# Side-chain requirements of a nanobody interface on Cmr5

The site examined on Cmr5, a CRISPR type III-B protein from *Caldicoprobacter faecalis*, posed a problem of mixed chemistry. Aliphatic and aromatic side chains lay among charged ones, so a binder had to cover nonpolar surface while accommodating groups that are costly to strip of water.

Target sequence: MYSSLESIINDVAFKIVERGVLADKGEIDNFLGVLSGDGVYAMWVYAKSKGKDEKLMNELKPVLQRIVPDKFRDGNDYESFFKEIAEDLPTLLFVKDILERILTYARYHAKAMEGSR

Starting nanobody: EVQLVESGGGLVEAGGSLRLSCVASGLTLSINAMAWFRQVPGQEREFVSHIKRSDGSTYYADSVKGRFTISRDNAKNAMYLQMNELKPDDTAVYYCAALGPAVSITTDPESYIFWGQGTQVTVSS

Predicted complex (target, then binder):
């Protein structure tokens, strides 16, 4: 048995919102803006500046372990990980694409939850 | 994101030939290798062949070696499987699969994160 990448992305996006890791659409938009405009490392530093780096990375861990297992090892120093992928453009672009998709779906989930409250 | 679309399956008599195609689209720079797997209902997916993006090196399961040839066209983001001397035991759904970046080459289907929908190959006796 194997899980599709789309299934994992959807699950992580839902949990980010359900567990309150990113509180609302506005906060998700801020993270997505930093990611899209300034890159993967910048988004992690931004998360750290908001005290959310640990919670966010805990939710992202299953997707990173699935998509970049050779670079995302159990017990990773996150700073070392982001520096390592920055030296490998195919990996960096792939991780950025997946993170953008996760945040985009999380944005849709947050918007839907606002409507049901 | 990466999408894979297989084609070329069908019904063929034993001893015949088929050529399968797989076209990748989307963020194809992220593909490290492509592979063919096959599956008979009620069984796990079986490795058939893979080809590395970097040097074009190929590897085959023993059951198909000498009969099947994997090849690629990097300009078209395509991979092919030429299947010769087909046997009834080759009947299966054939899946195109791909490894992402930073994943070591392997025959383990659990390591492949990109999958097509599959194409049926049926070999009659």
């Amino acid at each position: 048995m194997y899980s599709s990448l789309e299934s994992i992305i959807n699950d992580v996006a839902f949990k980010i919102v359900e567990r309150g890791v990113l509180a609302d659409k506005g906060e998700i938009d801020n993270f997505l803006g930093v990611l899209s405009g300034d890159g993967v490392y910048a988004m992690w530093v931004y998360a750290k500046s908001k005290g959310k780096d640990e919670k966010l990375m805990n939710e992202l861990k299953p997707v990173l372990q699935r998509i970049v297992p050779d670079k995302f090892r159990d017990g990773n120093d996150y700073e070392s990980f982001f520096k390592e992928i920055a030296e490998d453009l195919p990996t960096l672009l792939f991780v950025k694409d997946i993170l953008e998709r996760i945040l985009t779906y999380a944005r849709y989930h947050a918007k839907a939850m606002e409507g049901s409250r | 994101e990466v999408q894979l679309v297989e084609s070329g399956g069908g019904l063929v008599e034993a001893g015949g030939s088929l050529r399968l195609s797989c076209v990748a689209s989307g963020l194809t720079l992220s593909i490290n290798a492509m592979a063919w797997f096959r599956q008979v209902p009620g069984q796990e997916r079986e490795f058939v062949s893979h080809i590395k993006r970097s040097d074009g090196s190929t590897y085959y399961a023993d059951s198909v070696k000498g009969r099947f040839t994997i090849s690629r066209d990097n300009a078209k983001n395509a991979m092919y499987l030429q299947m010769n001397e087909l046997k009834p035991d080759d009947t299966a759904v054939y899946y195109c699969a791909a490894l992402g970046p930073a994943v070591s080459i392997t025959t383990d289907p659990e390591s492949y994160i990109f999958w097509g929908q599959g194409t049926q190959v049926t070999v009659s006796s």

All structures and binding effects described here were computed, and none was measured. Residues are numbered sequentially along each chain, without an antibody numbering scheme, and every substitution belongs to the nanobody.

## 1. Ser30Ile

Ser30Ile was a predicted gain for binding and entered the working design. In CDR1, serine had touched target Phe94, while isoleucine also reached Pro90, plausibly covering more of this nonpolar helical surface. Nearby, binder Leu29 gained contact with target Leu93, and binder Leu27 left Phe94.

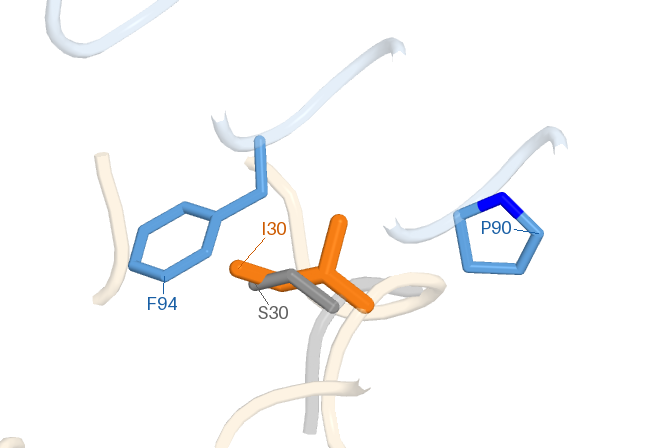
Ser30Ile is shown beside target Pro90 and Phe94, with the old side chain gray, the new one orange and target residues blue. Only one of the repeated predictions is pictured each time, with dashes for its possible hydrogen bonds; the text follows the consensus of the predictions, so the two can differ.

## 2. Leu29Val

With Leu29Val, predicted affinity roughly held, and leucine was retained. The shorter CDR1 side chain only grazed target Pro90 and Leu93, against which leucine had rested, and binder Pro109 lost contact with target Tyr2. These contacts apparently contributed little.

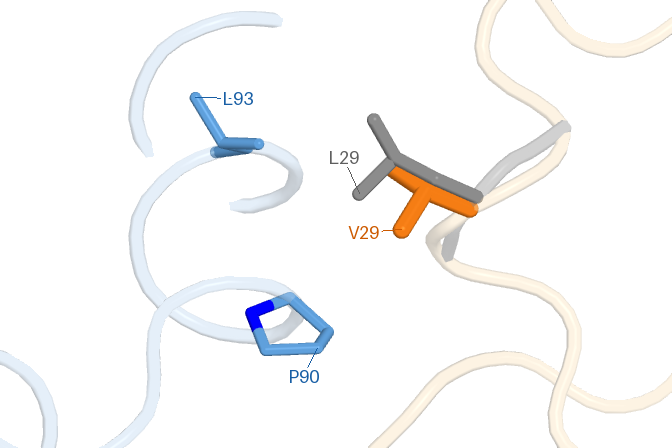
Leu29Val is shown with target Pro90 and Leu93.

## 3. Pro109Thr/Phe114Asp

Next to the working design, Pro109Thr/Phe114Asp was predicted to bind far worse, and no reliable pose emerged. In CDR3, Pro109 had lain against target Tyr2 and Phe114 against target Phe94. Placing a carboxylate beside an aromatic ring may have been costly, but the two substitutions could not be separated.

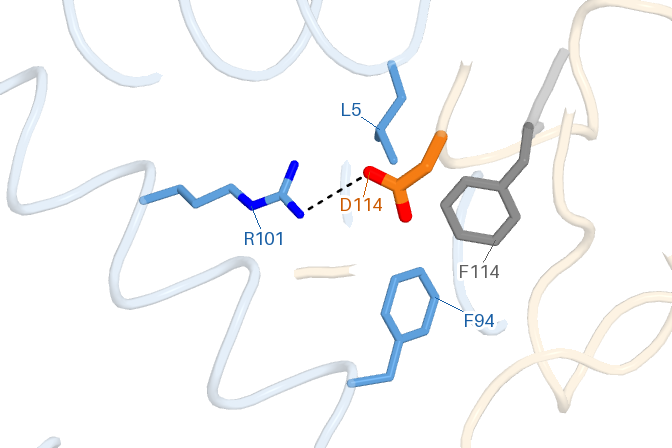
Phe114Asp is shown with target Leu5, Phe94 and Arg101.

## 4. Val103Leu/Pro109Ala

Val103Leu/Pro109Ala gave a large loss of predicted affinity, leaving the complex poorly defined. The original CDR3 residues had contacted target Pro69 and Tyr2, respectively. Both replacements were nonpolar, which suggested a problem of shape or loop conformation at either position.

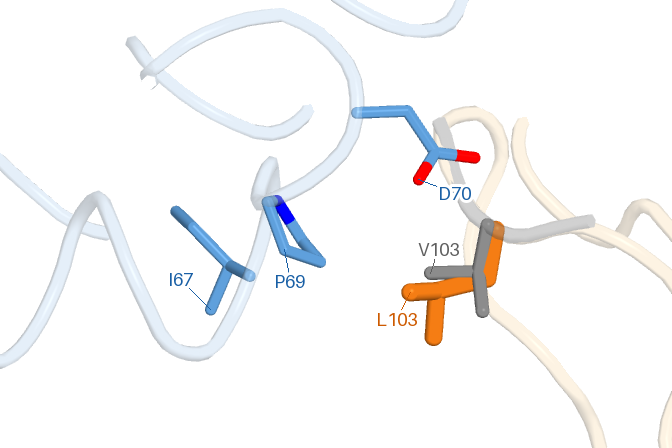
Val103Leu is shown with target Ile67, Pro69 and Asp70.

## 5. Leu27Pro/Pro101Glu

The modelled complex bearing Leu27Pro/Pro101Glu was likely much looser than that of the working design, and its arrangement was uncertain. Binder Leu27 had contacted target Asp97, while Pro101 in CDR3 had fitted against target Pro90, Thr91 and Phe94. Either a constrained CDR1 backbone or a charge on this largely nonpolar patch could have been responsible.

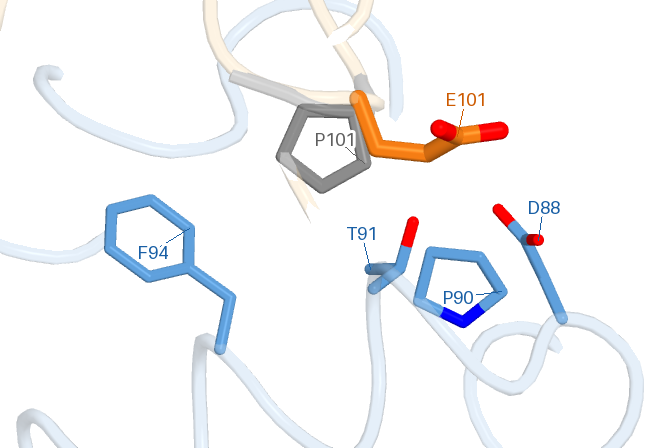
Pro101Glu, laid onto the earlier design's pose, is shown with target Asp88, Pro90, Thr91 and Phe94.

## 6. Ile30Glu/Pro101Arg

Ile30Glu/Pro101Arg was a severe loss for predicted binding, with no dependable placement of the nanobody. Both original residues had covered target Pro90 and Phe94. Charged replacements would be poorly solvated there, although neither was tested alone.

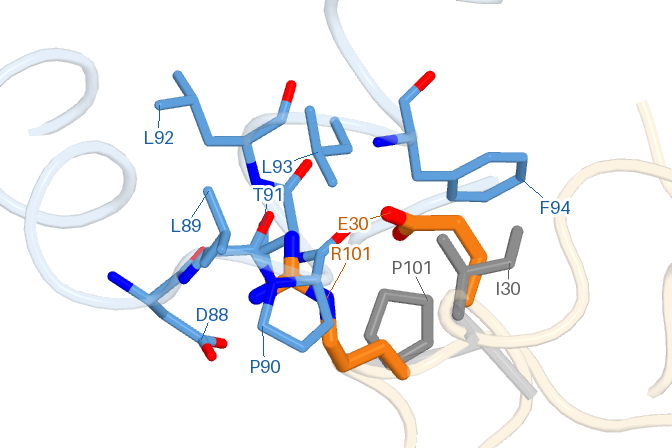
Ile30Glu/Pro101Arg, laid onto the earlier design's pose, is shown with target residues including Pro90, Thr91 and Phe94.

## 7. Tyr112Ser

As a result of Tyr112Ser, predicted affinity fell sharply and the pose became unreliable. In the working design this CDR3 tyrosine had only brushed target Arg66, so direct contacts did not explain the result. Its ring may instead have supported the loop's conformation.

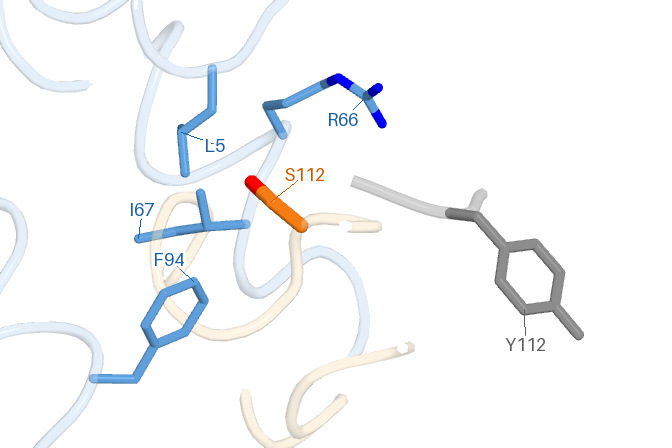
Tyr112Ser, laid onto the earlier design's pose, is shown with target Leu5, Arg66, Ile67 and Phe94.

## 8. Leu27Val/Pro101Ser/Tyr112Ala

Compared with the working design, Leu27Val/Pro101Ser/Tyr112Ala was expected to bind far more weakly and yielded no convincing complex. The substitutions replaced residues facing target Asp97, the Pro90/Thr91/Phe94 patch and Arg66, respectively. Given the preceding variant, removal of the tyrosine ring might alone have sufficed.

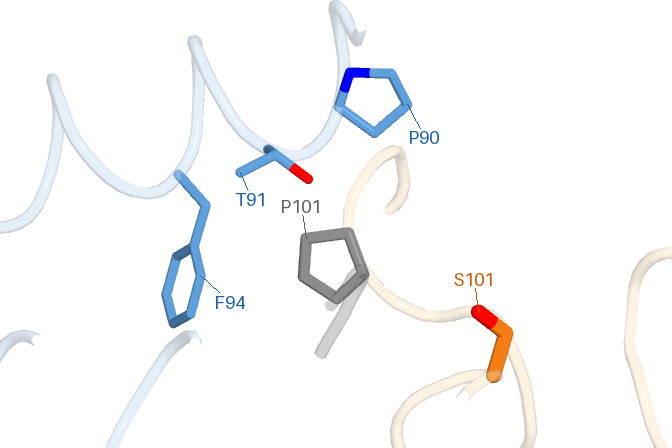
Pro101Ser, laid onto the earlier design's pose, is shown with target Pro90, Thr91 and Phe94.

## 9. Ala102Trp

Ala102Trp produced a large drop in computed affinity, and the nanobody could not be positioned reliably. This CDR3 alanine had nestled against target Val68 and Lys71 while forming a backbone-to-backbone hydrogen bond with Asp70. Such a close approach to the target loop probably left no room for an indole.

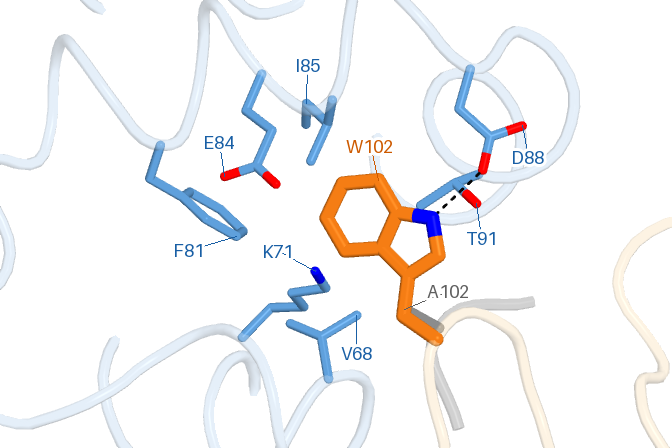
Ala102Trp is shown with target residues including Val68, Lys71, Phe81 and Ile85.

## 10. Ile30Ala/Glu110Ile

The modelled complex bearing Ile30Ala/Glu110Ile was likely tighter, and this variant became the working design. Ala30 kept contact with target Phe94 but gave up Pro90. In CDR3, Ile110 preserved the glutamate's contact with target Tyr2 and its backbone hydrogen bond to Arg66, while binder Glu1 gained packing against target Arg101. An uncharged neighbour may have suited Tyr2 better, but neither substitution could be credited individually.

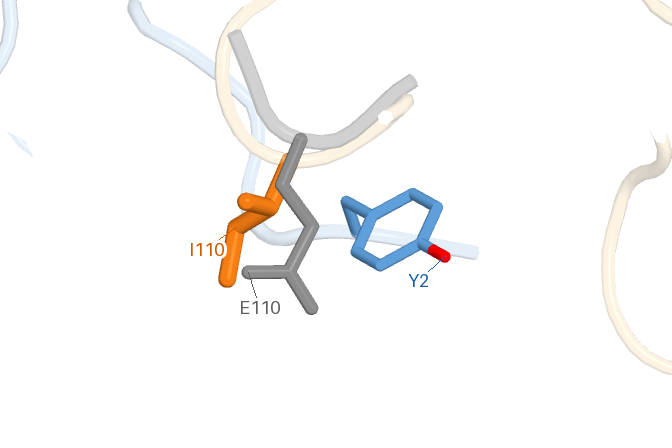
Glu110Ile is shown with target Tyr2.

## 11. Pro109Phe/Ser111Trp/Ile113Leu

Pro109Phe/Ser111Trp/Ile113Leu was a predicted gain for binding and was carried forward. Where Ser111 had scarcely reached target Arg66, tryptophan lay against both Arg66 and Pro69. Leu113 retained isoleucine's contacts with target Arg66, Ile67 and Phe94, whereas Phe109 did not maintain proline's contact with Tyr2. Binder Glu1 lost its packing and salt bridge with target Arg101. The broad indole, well suited to arginine and proline surfaces, was a plausible but unisolated source of the gain.

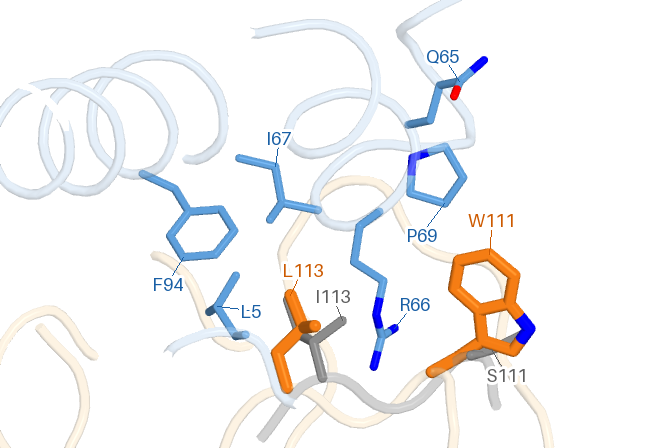
Ser111Trp and Ile113Leu are shown with target residues including Arg66, Ile67, Pro69 and Phe94.

## 12. Phe114Met

As a result of Phe114Met, predicted affinity increased, and methionine joined the working design. Phenylalanine had contacted target Phe94, yet methionine made no persistent target contact. Binder Leu113 exchanged target Phe94 for Leu5, and binder Glu1 recovered its packing and salt bridge with target Arg101. The benefit therefore seemed indirect, perhaps arising as neighbouring residues settled around a more flexible side chain.

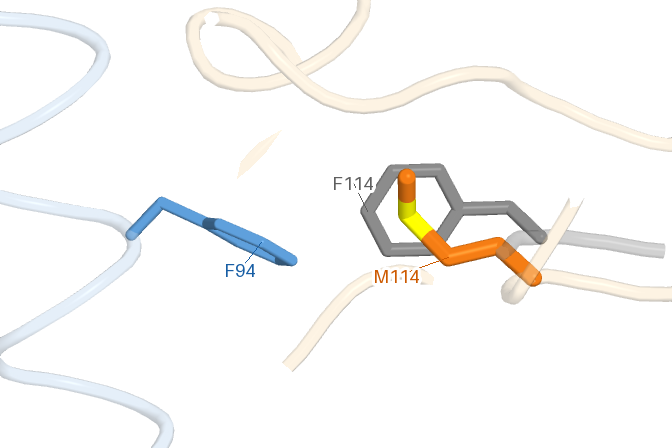
Phe114Met is shown with target Phe94.

## 13. Leu29Ile

The Leu29Ile variant was predicted to bind about as well as the working design and was not adopted. Leucine by then contacted target Leu89 and Pro90, and isoleucine did the same. Together with the valine result, this suggested tolerance of different aliphatic shapes.

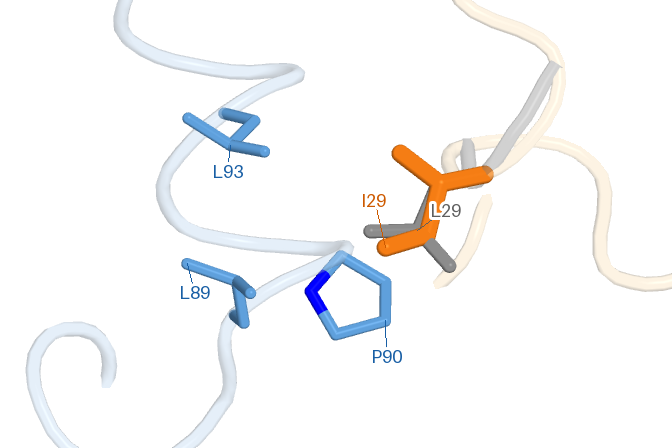
Leu29Ile is shown with target Leu89, Pro90 and Leu93.

## 14. Pro101Ile

Pro101Ile gave a steep loss of predicted affinity, with no credible pose. Isoleucine should have been chemically compatible with target Pro90, Thr91 and Phe94, which proline had covered. Proline's compact ring or backbone constraint therefore probably mattered, consistent with the losses in variants carrying glutamate, arginine or serine here.

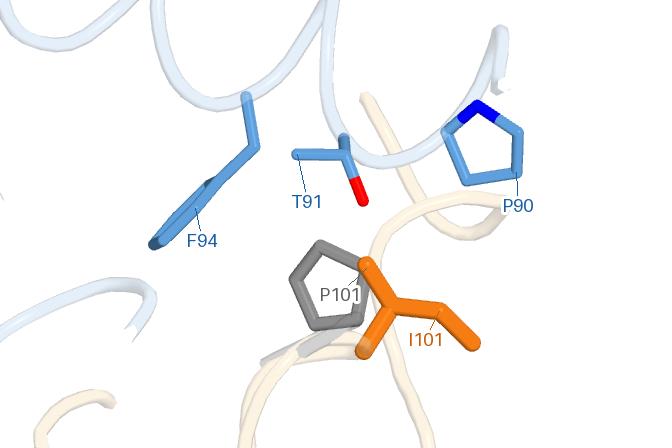
Pro101Ile, laid onto the earlier design's pose, is shown with target Pro90, Thr91 and Phe94.

## 15. Leu113Pro

The modelled complex bearing Leu113Pro was likely far looser, and its geometry was unresolved. Leucine had spanned target Leu5, Arg66 and Ile67. Proline has less reach and lacks an amide hydrogen, so it may have both vacated this surface and distorted CDR3.

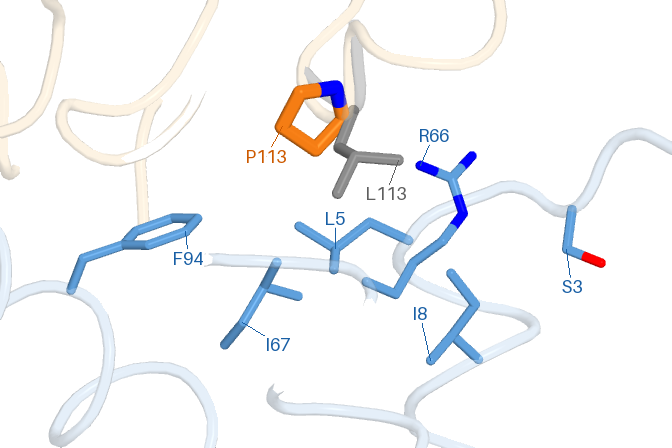
Leu113Pro, laid onto the earlier design's pose, is shown with target residues including Leu5, Arg66 and Ile67.

## 16. Ala102His/Ile110Trp/Met114Tyr

Ala102His/Ile110Trp/Met114Tyr was a major loss for predicted binding and gave no trustworthy pose. Ala102 had abutted the target loop from Val68 to Lys71, Ile110 had contacted target Met1, Tyr2 and Arg66, and Met114 had lacked a stable partner. Crowding at position 102 would agree with Ala102Trp, although either of the other rings could have contributed.

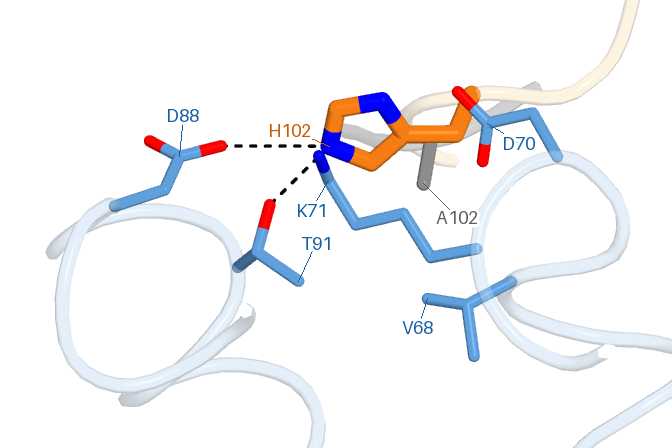
Ala102His is shown with target residues including Val68, Asp70 and Lys71.

## 17. Ser104Asp/Trp111Tyr/Leu113Lys

As a result of Ser104Asp/Trp111Tyr/Leu113Lys, predicted affinity decreased greatly, and no well-defined complex remained. Binder Ser104 had formed backbone and side-chain hydrogen bonds with target Asp70, which aspartate might repel. Lysine introduced positive charge where leucine had met target Leu5, Arg66 and Ile67, and tyrosine offered less surface than tryptophan to Arg66 and Pro69. These possible costs could not be distinguished.

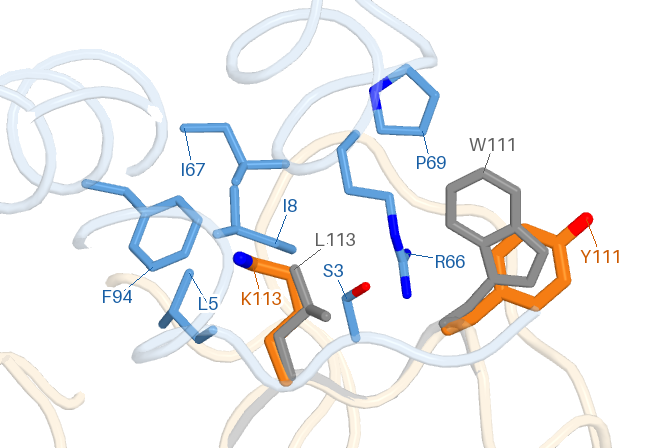
Trp111Tyr and Leu113Lys, laid onto the earlier design's pose, are shown with target residues including Leu5, Arg66, Ile67 and Pro69.

## The resulting design and the preferences of the site

The best design was variant 12, which differed from the start by Ser30Ala/Pro109Phe/Glu110Ile/Ser111Trp/Ile113Leu/Phe114Met. It was predicted to bind far better than the starting nanobody, and its interface was modelled with confidence.

Final sequence: EVQLVESGGGLVEAGGSLRLSCVASGLTLAINAMAWFRQVPGQEREFVSHIKRSDGSTYYADSVKGRFTISRDNAKNAMYLQMNELKPDDTAVYYCAALGPAVSITTDFIWYLMWGQGTQVTVSS

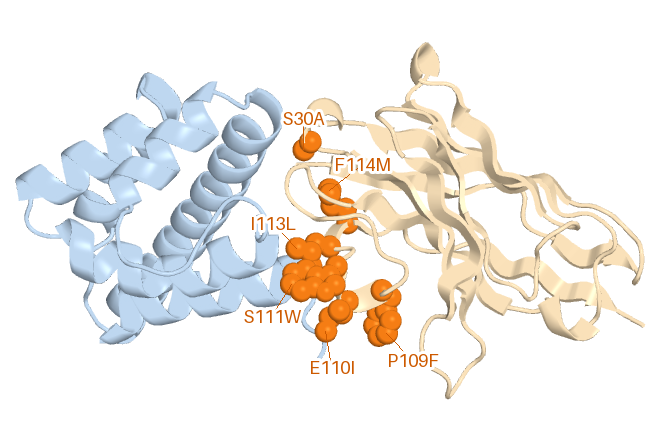
The final complex is shown with the target pale blue, the binder pale orange and the side chains that differ from the start as orange spheres.

The predictions favored an interface carried mainly by CDR3. They called for proline at binder position 101 against target Pro90, Thr91 and Phe94, and a small residue at 102 beside the target loop. Binder Val103 and Ser104 continued along that loop, meeting Pro69 and Asp70. Around the target's N-terminus and Arg66, the favored combination was Phe109 and Ile110 at Tyr2, Trp111 over Arg66 and Pro69, and an aliphatic residue at 113 against Leu5 and Ile67. Binder Tyr112 appeared necessary despite little direct contact, and methionine was preferred to phenylalanine at 114.

CDR1 seemed more permissive, accepting several aliphatic residues at 29 and, in different backgrounds, isoleucine or alanine at 30. Framework Glu1 supplied a salt bridge to target Arg101.

The predictions argued most directly against replacing binder Pro101 or Tyr112, adding bulk at 102 and placing proline at 113. They also disfavored new charges at binder positions 30, 104, 113 and 114, although that evidence came only from combined substitutions.